# An antibody Fv against ZapA

The starting design was an antibody Fv that sat across a helix of the alphaproteobacterial cell division protein ZapA, with its light chain reaching the preceding loop. Every structure and outcome described here was predicted by computation, and none was measured.

Target sequence: MAQVTVTINERSYQVVCDDGQEAHLSRLGTYVDKRADELVAAVGKVDDARLLVMVSLLLADELSDAYAELDAARAADEGVAAMMSAEESLSANMEDLAIRIENIAERLEQA

Starting design: VH: QVQLQESGPGLVKPSETLSLTCTVSGFTGSKIWWHWVRQAPGKGLEWLGVIDYTGKTFYNTPFTSRLTISVDTSKNQFSLKLSSVTAADTAVYYCARDYLNYWDHWGQGTLVTVSS VL: EIVLTQSPDFQSVTPKEKVTITCRASQSVRIYLHWYQQKPDQSPKLLIKHATSLASGIPSRFSGSGSGTDFTLTINSLEAEDAATYYCQQTLYNPLTFGQGTKLEIK

Predicted structure:
Amino acid sequence: MAQVTVTINERSYQVVCDDGQEAHLSRLGTYVDKRADELVAAVGKVDDARLLVMVSLLLADELSDAYAELDAARAADEGVAAMMSAEESLSANMEDLAIRIENIAERLEQA
Amino acid sequence: QVQLQESGPGLVKPSETLSLTCTVSGFTGSKIWWHWVRQAPGKGLEWLGVIDYTGKTFYNTPFTSRLTISVDTSKNQFSLKLSSVTAADTAVYYCARDYLNYWDHWGQGTLVTVSS
Amino acid sequence: EIVLTQSPDFQSVTPKEKVTITCRASQSVRIYLHWYQQKPDQSPKLLIKHATSLASGIPSRFSGSGSGTDFTLTINSLEAEDAATYYCQQTLYNPLTFGQGTKLEIK
């Protein structure tokens, strides 16, 4: 296991990652940071904890939409191997993201 | 749209420092990651490293001691410096934009020859 | 380091044929595998992102499949302009790595 620093709304967080995935996880941090920018632009300055909760809910909402789109595609075009492969990959990515978000939440509670 | 262009000396002497600049034009957005890649004549692609918008870098292991990547956001430029070059460093050097973990824009490439 | 092994290294093909290029990763890269096309004296061009998603502006005759360790790029009806070298790339593990390339030539 390795550690990488991600920056979200100008705050640095150290998170655990698999060896060699430091840049990948840092890149996911960039995506979260961009979503945080959108929220700050929409609602103004909020404290770090509230901002991260809002980003988490936004991502969860997008994940729910992605599952709905996958279910609709499956219903319209059954038996497509590529879609089953895509679902496996999406599920694995979501599990990995959930673990990493939990690590961030634990670090925030250390203060 | 977004264009990347590498620039710098095409000839560098052994043991000196190779120095290149990637200039970005067009709309780039913010919080972008920028890569350097090279390709020796007749060979495949080799990733050198990346710099993110915060200035954080990740380098390919063989280059850790010789490679410096930097960014000048005021000029929309990033730079590559590779010290102590040899003939093995002769290659076409590319810069590329990292968008959501895939590289959608590449520079045209610039050949750097290391020769006395 | 993740080694990406492409097959074949070289293929001479007739227009309108279906062409299949494979990329095998030395360990799972999940979906973080991308395909690039490089024509002579040009920079690489993104074809397929995240194993299966067609990049903007790429003809639909190109498709990608696979996940984990085994990936395939398919050109369903080869055109003369598709003569190029094709590279797979993984972006899950540092160092980021490319396959050795597959050169396609037109007969």

The prefixes H: and L: mark the binder's heavy and light chains, and unprefixed residues belong to ZapA. Numbering is sequential along each chain.

H:Trp33 and H:Phe58 covered the helix between Glu22 and Thr30, and H:Leu100 rested on Tyr31. Salt bridges joined H:Asp98 to Arg27 and H:Lys31 to Asp33 and Asp37. At the loop, L:Tyr93 lay against Gly20 and Gln21.

## The helix face around Arg27

With H: aspartate 52 to asparagine, H: tyrosine 99 to glutamate and H: asparagine 101 to histidine, the binder's predicted hold on ZapA tightened. H:His101 kept the asparagine's hydrogen bond and packing with Arg27, and its larger ring also bonded to His24 and lay against His24 and Leu28. Neither H:Asn52 nor H:Glu99 made lasting contact. The pose shifted, bringing hydrogen bonds from H:Lys56 to Ser26 and from the L:Thr91 backbone to Arg27, while H:Tyr53 left Thr30 and Asp33. No single mutation could be credited, and all three entered the parent sequence, the best design so far.

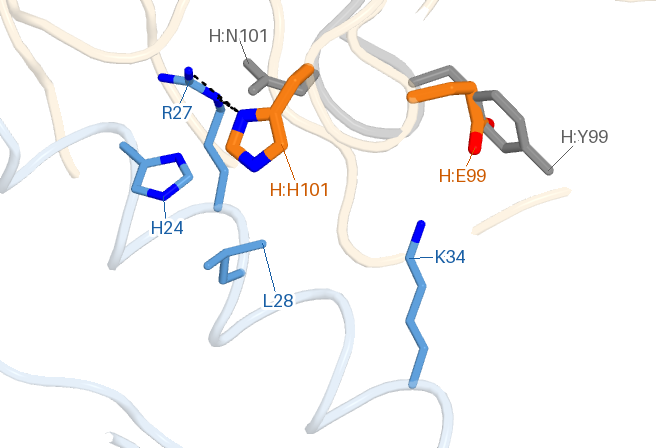
H: asparagine 101 to histidine and H: tyrosine 99 to glutamate are shown with His24, Arg27, Leu28 and Lys34, with old side chains gray, new ones orange and target residues blue. The close-ups each come from a single predicted structure, whose polar contacts are dashed; the text counts only contacts that most of the models share.

The thing to know about H: aspartate 98 to alanine, H: leucine 100 to proline and L: arginine 30 to lysine is that together they greatly weakened the modelled interaction. The candidate could not be placed reliably. In the parent, L:Arg30 paired with Glu95 and Asp96, and lysine kept its charge. Likelier causes were the removal of the carboxylate facing Arg27 and a backbone-constraining proline where leucine had met Tyr31.

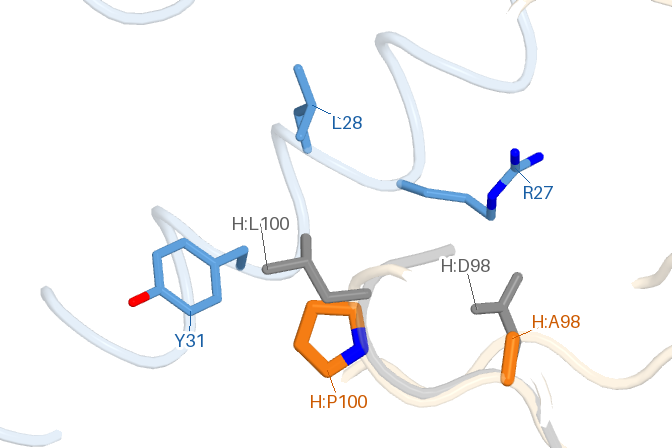
H: leucine 100 to proline and H: aspartate 98 to alanine are laid onto the parent's pose beside Arg27, Leu28 and Tyr31.

Relative to the parent sequence, H: phenylalanine 58 to lysine, H: histidine 101 to glutamine and L: arginine 30 to lysine seemed to strongly disfavor complex formation in the model. Again no dependable pose emerged. A flexible, charged lysine may have been a poor substitute for the flat ring covering Glu22, Ala23 and Ser26, though its effect could not be separated from the others.

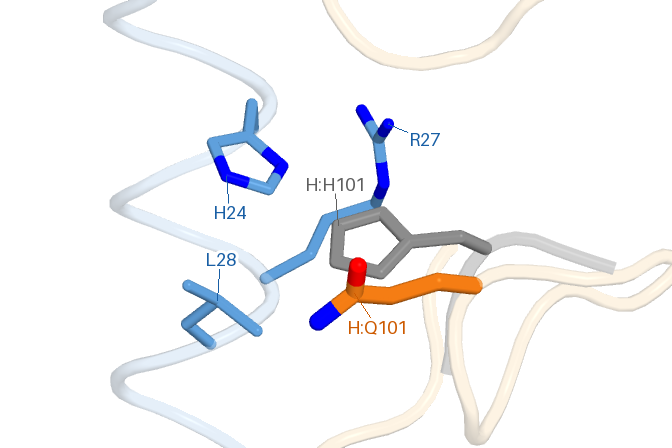
H: histidine 101 to glutamine is superimposed on the parent's pose near His24, Arg27 and Leu28.

## The light chain and the Gly20 loop

The model suggested that L: threonine 52 to leucine and L: leucine 96 to asparagine left affinity lower than before. L:Leu52 extended the threonine's contact with Ser85 to Ala82 and Ala86, while L:Asn96, like the leucine, only grazed Arg27. H:Lys56 lost its hydrogen bonds to Ser26 and the Thr5 backbone. A polar residue at L:96, typically near the junction of the variable domains, may have unsettled the binding surface.

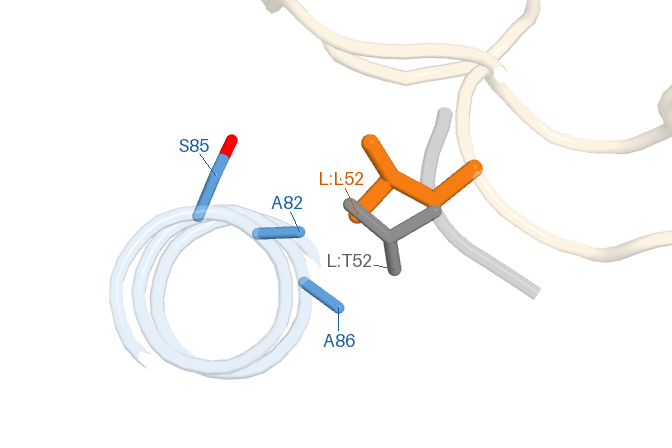
L: threonine 52 to leucine is shown with Ala82, Ser85 and Ala86.

H: isoleucine 32 to asparagine and L: asparagine 94 to aspartate, compared with the parent sequence, produced tighter predicted binding. H:32 gave up only a glancing contact with Lys34. L:Asp94 kept the backbone hydrogen bond to Gly20, settled against that residue and bonded to the Ala23 backbone. A carboxylate suits the exposed amides at the start of a helix, which may have outweighed repulsion from nearby Glu22. Both mutations were carried forward.

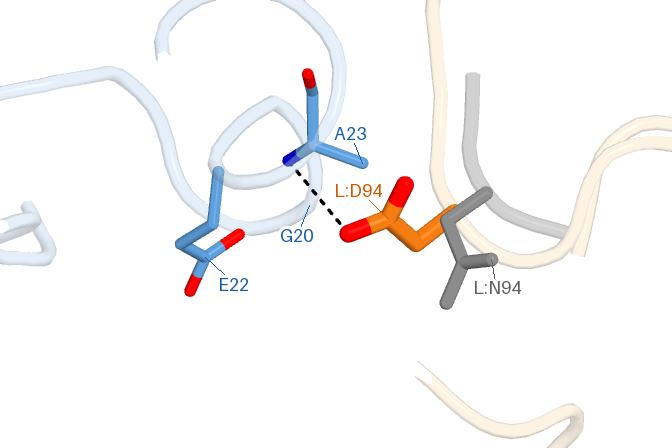
L: asparagine 94 to aspartate is shown with Gly20, Glu22 and Ala23.

With H: aspartate 98 to tyrosine, L: tyrosine 32 to isoleucine and L: tyrosine 93 to threonine, the computed hold loosened sharply. H:Tyr98 touched Arg27 but could not form the salt bridge. L:Ile32 lost His24, and L:Thr93 kept Gly20 but no longer reached Gln21. Any of these losses could have contributed.

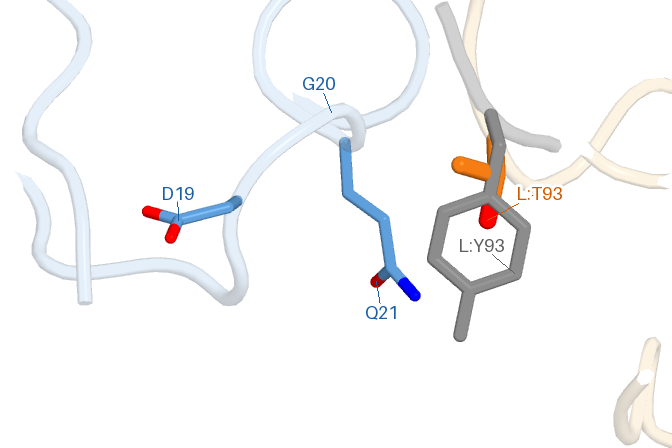
L: tyrosine 93 to threonine is shown with Asp19, Gly20 and Gln21.

The point about L: isoleucine 31 to threonine and L: tyrosine 32 to asparagine is that they left the predicted interaction about the same. L:Thr31 gave up the isoleucine's packing against Ser89 and Asn93, and L:Asn32 merely brushed His24, where the ring had rested. Those contacts therefore appeared dispensable. The parent sequence was retained.

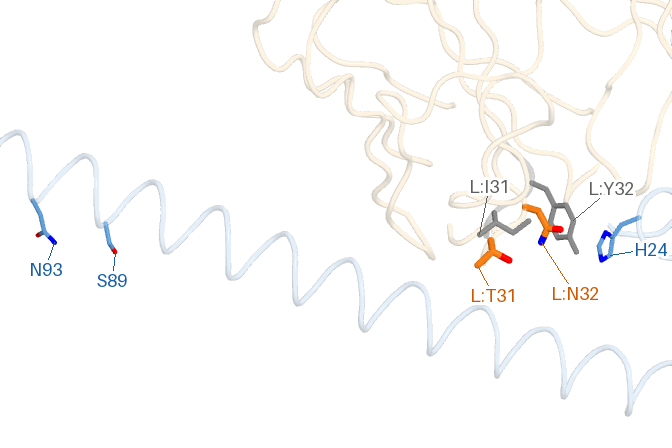
L: isoleucine 31 to threonine and L: tyrosine 32 to asparagine are shown with His24, Ser89 and Asn93.

Relative to the parent sequence, L: tyrosine 93 to serine was predicted to strongly disfavor complex formation. Tyrosine had covered Gly20 and Gln21 and hydrogen-bonded to the latter, whereas serine scarcely reached Gly20. L:Arg30 also lost Asp96. As with threonine, a hydroxyl on a short side chain apparently could not replace the ring's reach and surface.

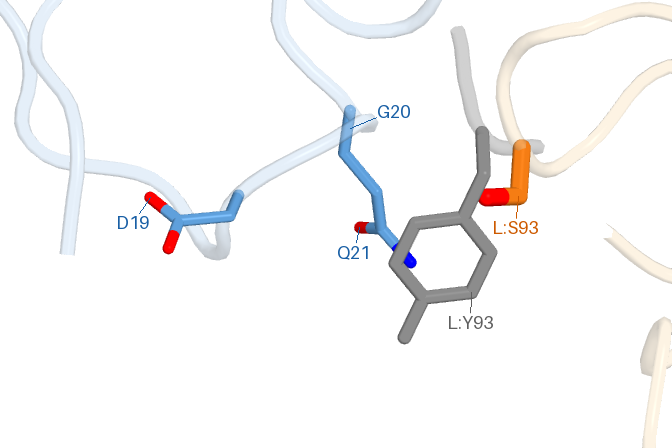
L: tyrosine 93 to serine is shown with Asp19, Gly20 and Gln21.

## Along the helix, from Glu22 to Asp37

The model suggested that H: tryptophan 33 to tyrosine, H: tyrosine 53 to phenylalanine and H: phenylalanine 58 to tyrosine left affinity far lower. H:Tyr33 kept the tryptophan's partners and added hydrogen bonding to Ser26. However, H:Phe53 lacked the hydroxyl that had again been bonding to Asp33, H:Tyr58 retained only Ala23, and H:Lys56 lost Thr5 and Ser26. Ring shape and hydroxyl placement seemed to matter beyond aromatic character.

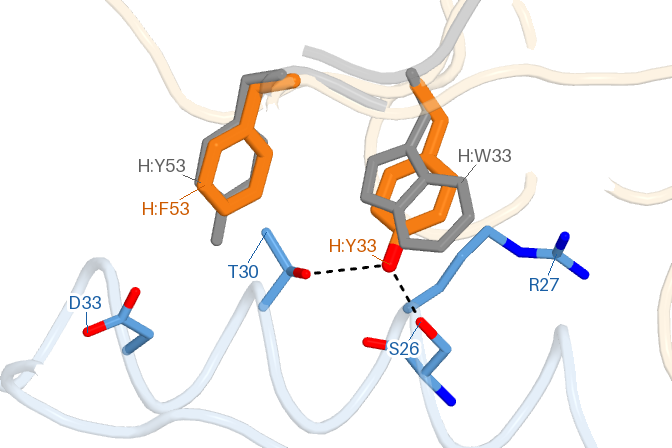
H: tryptophan 33 to tyrosine and H: tyrosine 53 to phenylalanine are shown with Ser26, Arg27, Thr30 and Asp33.

L: threonine 52 to serine and L: aspartate 94 to histidine, compared with the parent sequence, produced much looser predicted binding. Without threonine's methyl group, L:Ser52 lost Ser85 and Ala86. L:His94 kept Gly20 and relieved the charge conflict with Glu22, but lost the bond to the Ala23 backbone. This fitted a role for aspartate at the helix start without isolating it.

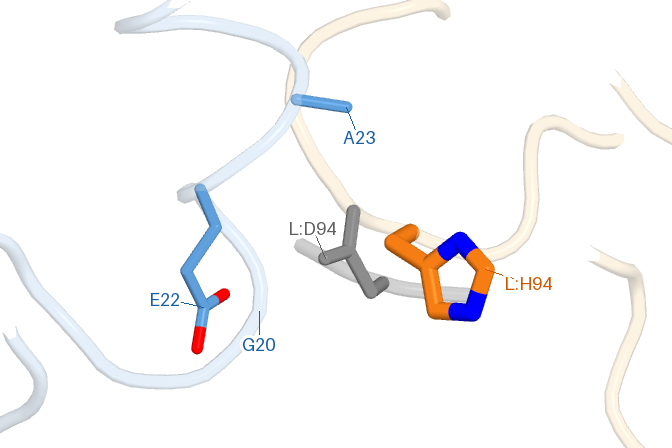
L: aspartate 94 to histidine is shown with Gly20, Glu22 and Ala23.

With H: lysine 31 to methionine, the modelled hold loosened. Methionine still leaned on Asp33, but the salt bridges to Asp33 and Asp37 disappeared, as did contact with Lys34. Since the side chains are similar in size, this acidic patch probably favored lysine for its charge.

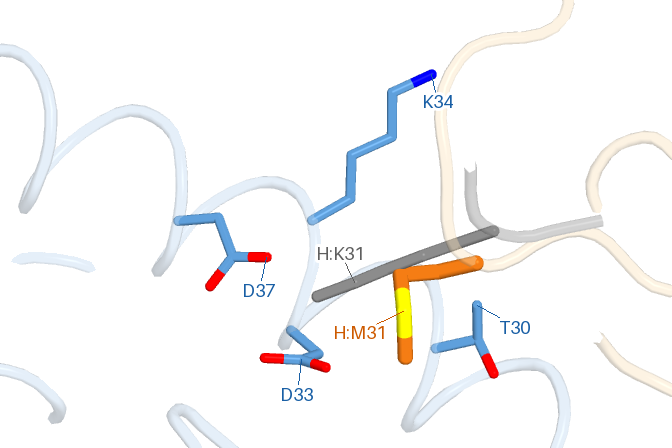
H: lysine 31 to methionine is shown with Thr30, Asp33, Lys34 and Asp37.

## The flanks of the site

The thing to know about H: lysine 56 to tryptophan and L: arginine 30 to tyrosine is that they weakened the predicted interaction. H:Trp56 only skimmed Thr5, where lysine had bonded to its backbone and to Ser26. L:Tyr30 offered no lasting contact in place of the salt bridge to Asp96. Bulky rings seemed ill suited to at least one of these polar sites.

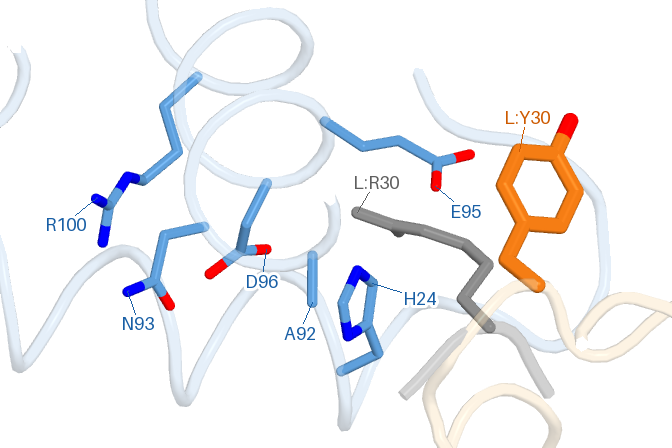
L: arginine 30 to tyrosine is shown with target residues including Glu95, Asp96 and Arg100.

Relative to the parent sequence, L: leucine 33 to valine seemed to leave modelled complex formation essentially unaffected, and it was not adopted. Neither side chain engaged ZapA steadily. The L:Arg30 salt bridge to Asp96 vanished without evident cost, perhaps because repulsion from Arg100 went with it.

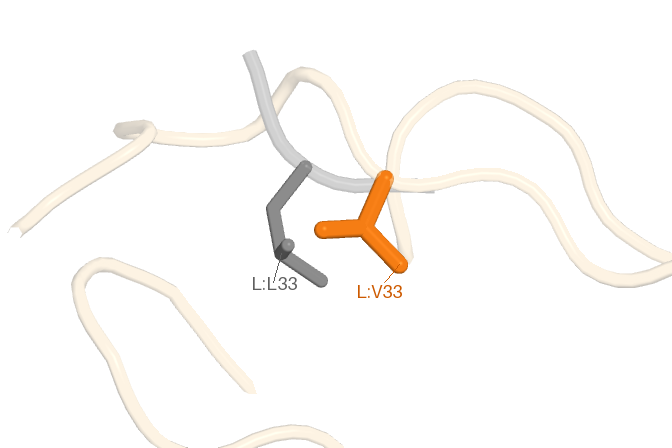
L: leucine 33 to valine is shown with no target residue close enough to draw.

## The helix around His24 and Ser26

The model suggested that H: tryptophan 33 to threonine, L: threonine 52 to leucine and L: aspartate 94 to tyrosine left affinity far lower. No trustworthy pose was available to show why. Threonine was probably too small to span Ser26, Arg27 and Thr30 as the indole had, and tyrosine removed the carboxylate beside Ala23.

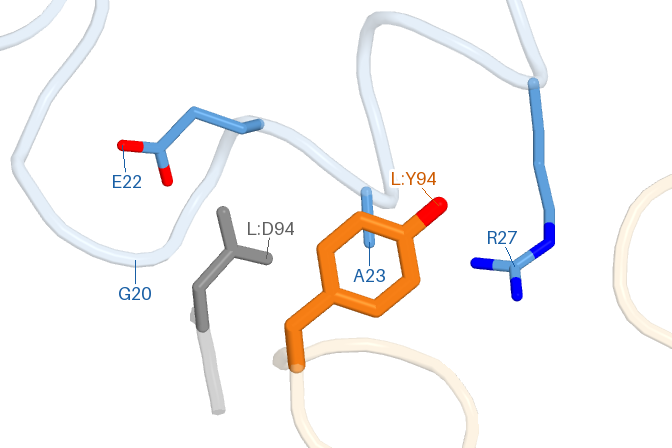
L: aspartate 94 to tyrosine is shown with Gly20, Glu22, Ala23 and Arg27.

H: histidine 101 to threonine, compared with the parent sequence, produced tighter predicted binding and was kept. In this parent, histidine had packed against and hydrogen-bonded to His24, whereas threonine only grazed His24 and Arg27. H:Asp98 gained packing against Arg27, and L:Arg30 left Asp96 and Arg100. The smaller residue may have let H:Asp98 seat better, but the contacts did not clearly explain the gain.

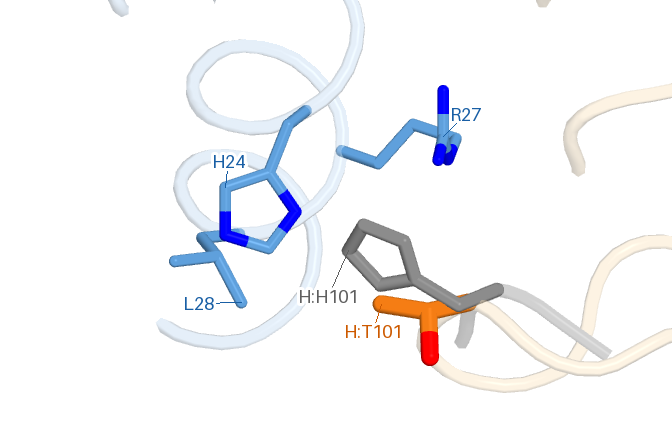
H: histidine 101 to threonine is shown with His24, Arg27 and Leu28.

## The whole interface

This candidate was the best overall, carrying H:Asn32, H:Asn52, H:Glu99, H:Thr101 and L:Asp94. It was predicted to bind far better than the starting design, with moderate confidence in its interface.

Final design: VH: QVQLQESGPGLVKPSETLSLTCTVSGFTGSKNWWHWVRQAPGKGLEWLGVINYTGKTFYNTPFTSRLTISVDTSKNQFSLKLSSVTAADTAVYYCARDELTYWDHWGQGTLVTVSS VL: EIVLTQSPDFQSVTPKEKVTITCRASQSVRIYLHWYQQKPDQSPKLLIKHATSLASGIPSRFSGSGSGTDFTLTINSLEAEDAATYYCQQTLYDPLTFGQGTKLEIK

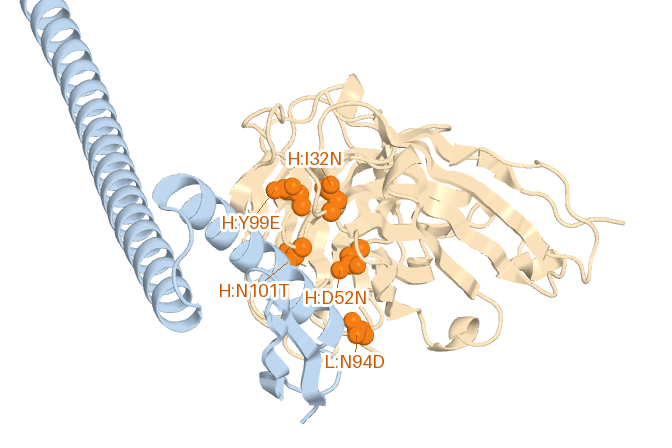
The final complex is shown with ZapA pale blue, the binder pale orange and side chains that differ from the start as orange spheres.

The predictions favored aromatic cover of the helix and its preceding loop, supported by complementary charges. Single mutations gave the clearest evidence: tyrosine at L:93 against Gly20 and Gln21, a positive side chain at H:31 facing Asp33 and Asp37, and threonine over histidine at H:101. Combined mutations pointed less directly to aspartate at H:98 for Arg27, aspartate at L:94 at the helix start, lysine at H:56 for Thr5 and Ser26, and H:Trp33, H:Phe58 and H:Leu100 along the helix.

The predictions disfavored shrinking the rings at L:93 and H:33, exchanging several aromatics at once and neutralizing H:31 or H:98. They were more tolerant at L:31 to L:33, and additional contacts alone did not ensure stronger predicted binding.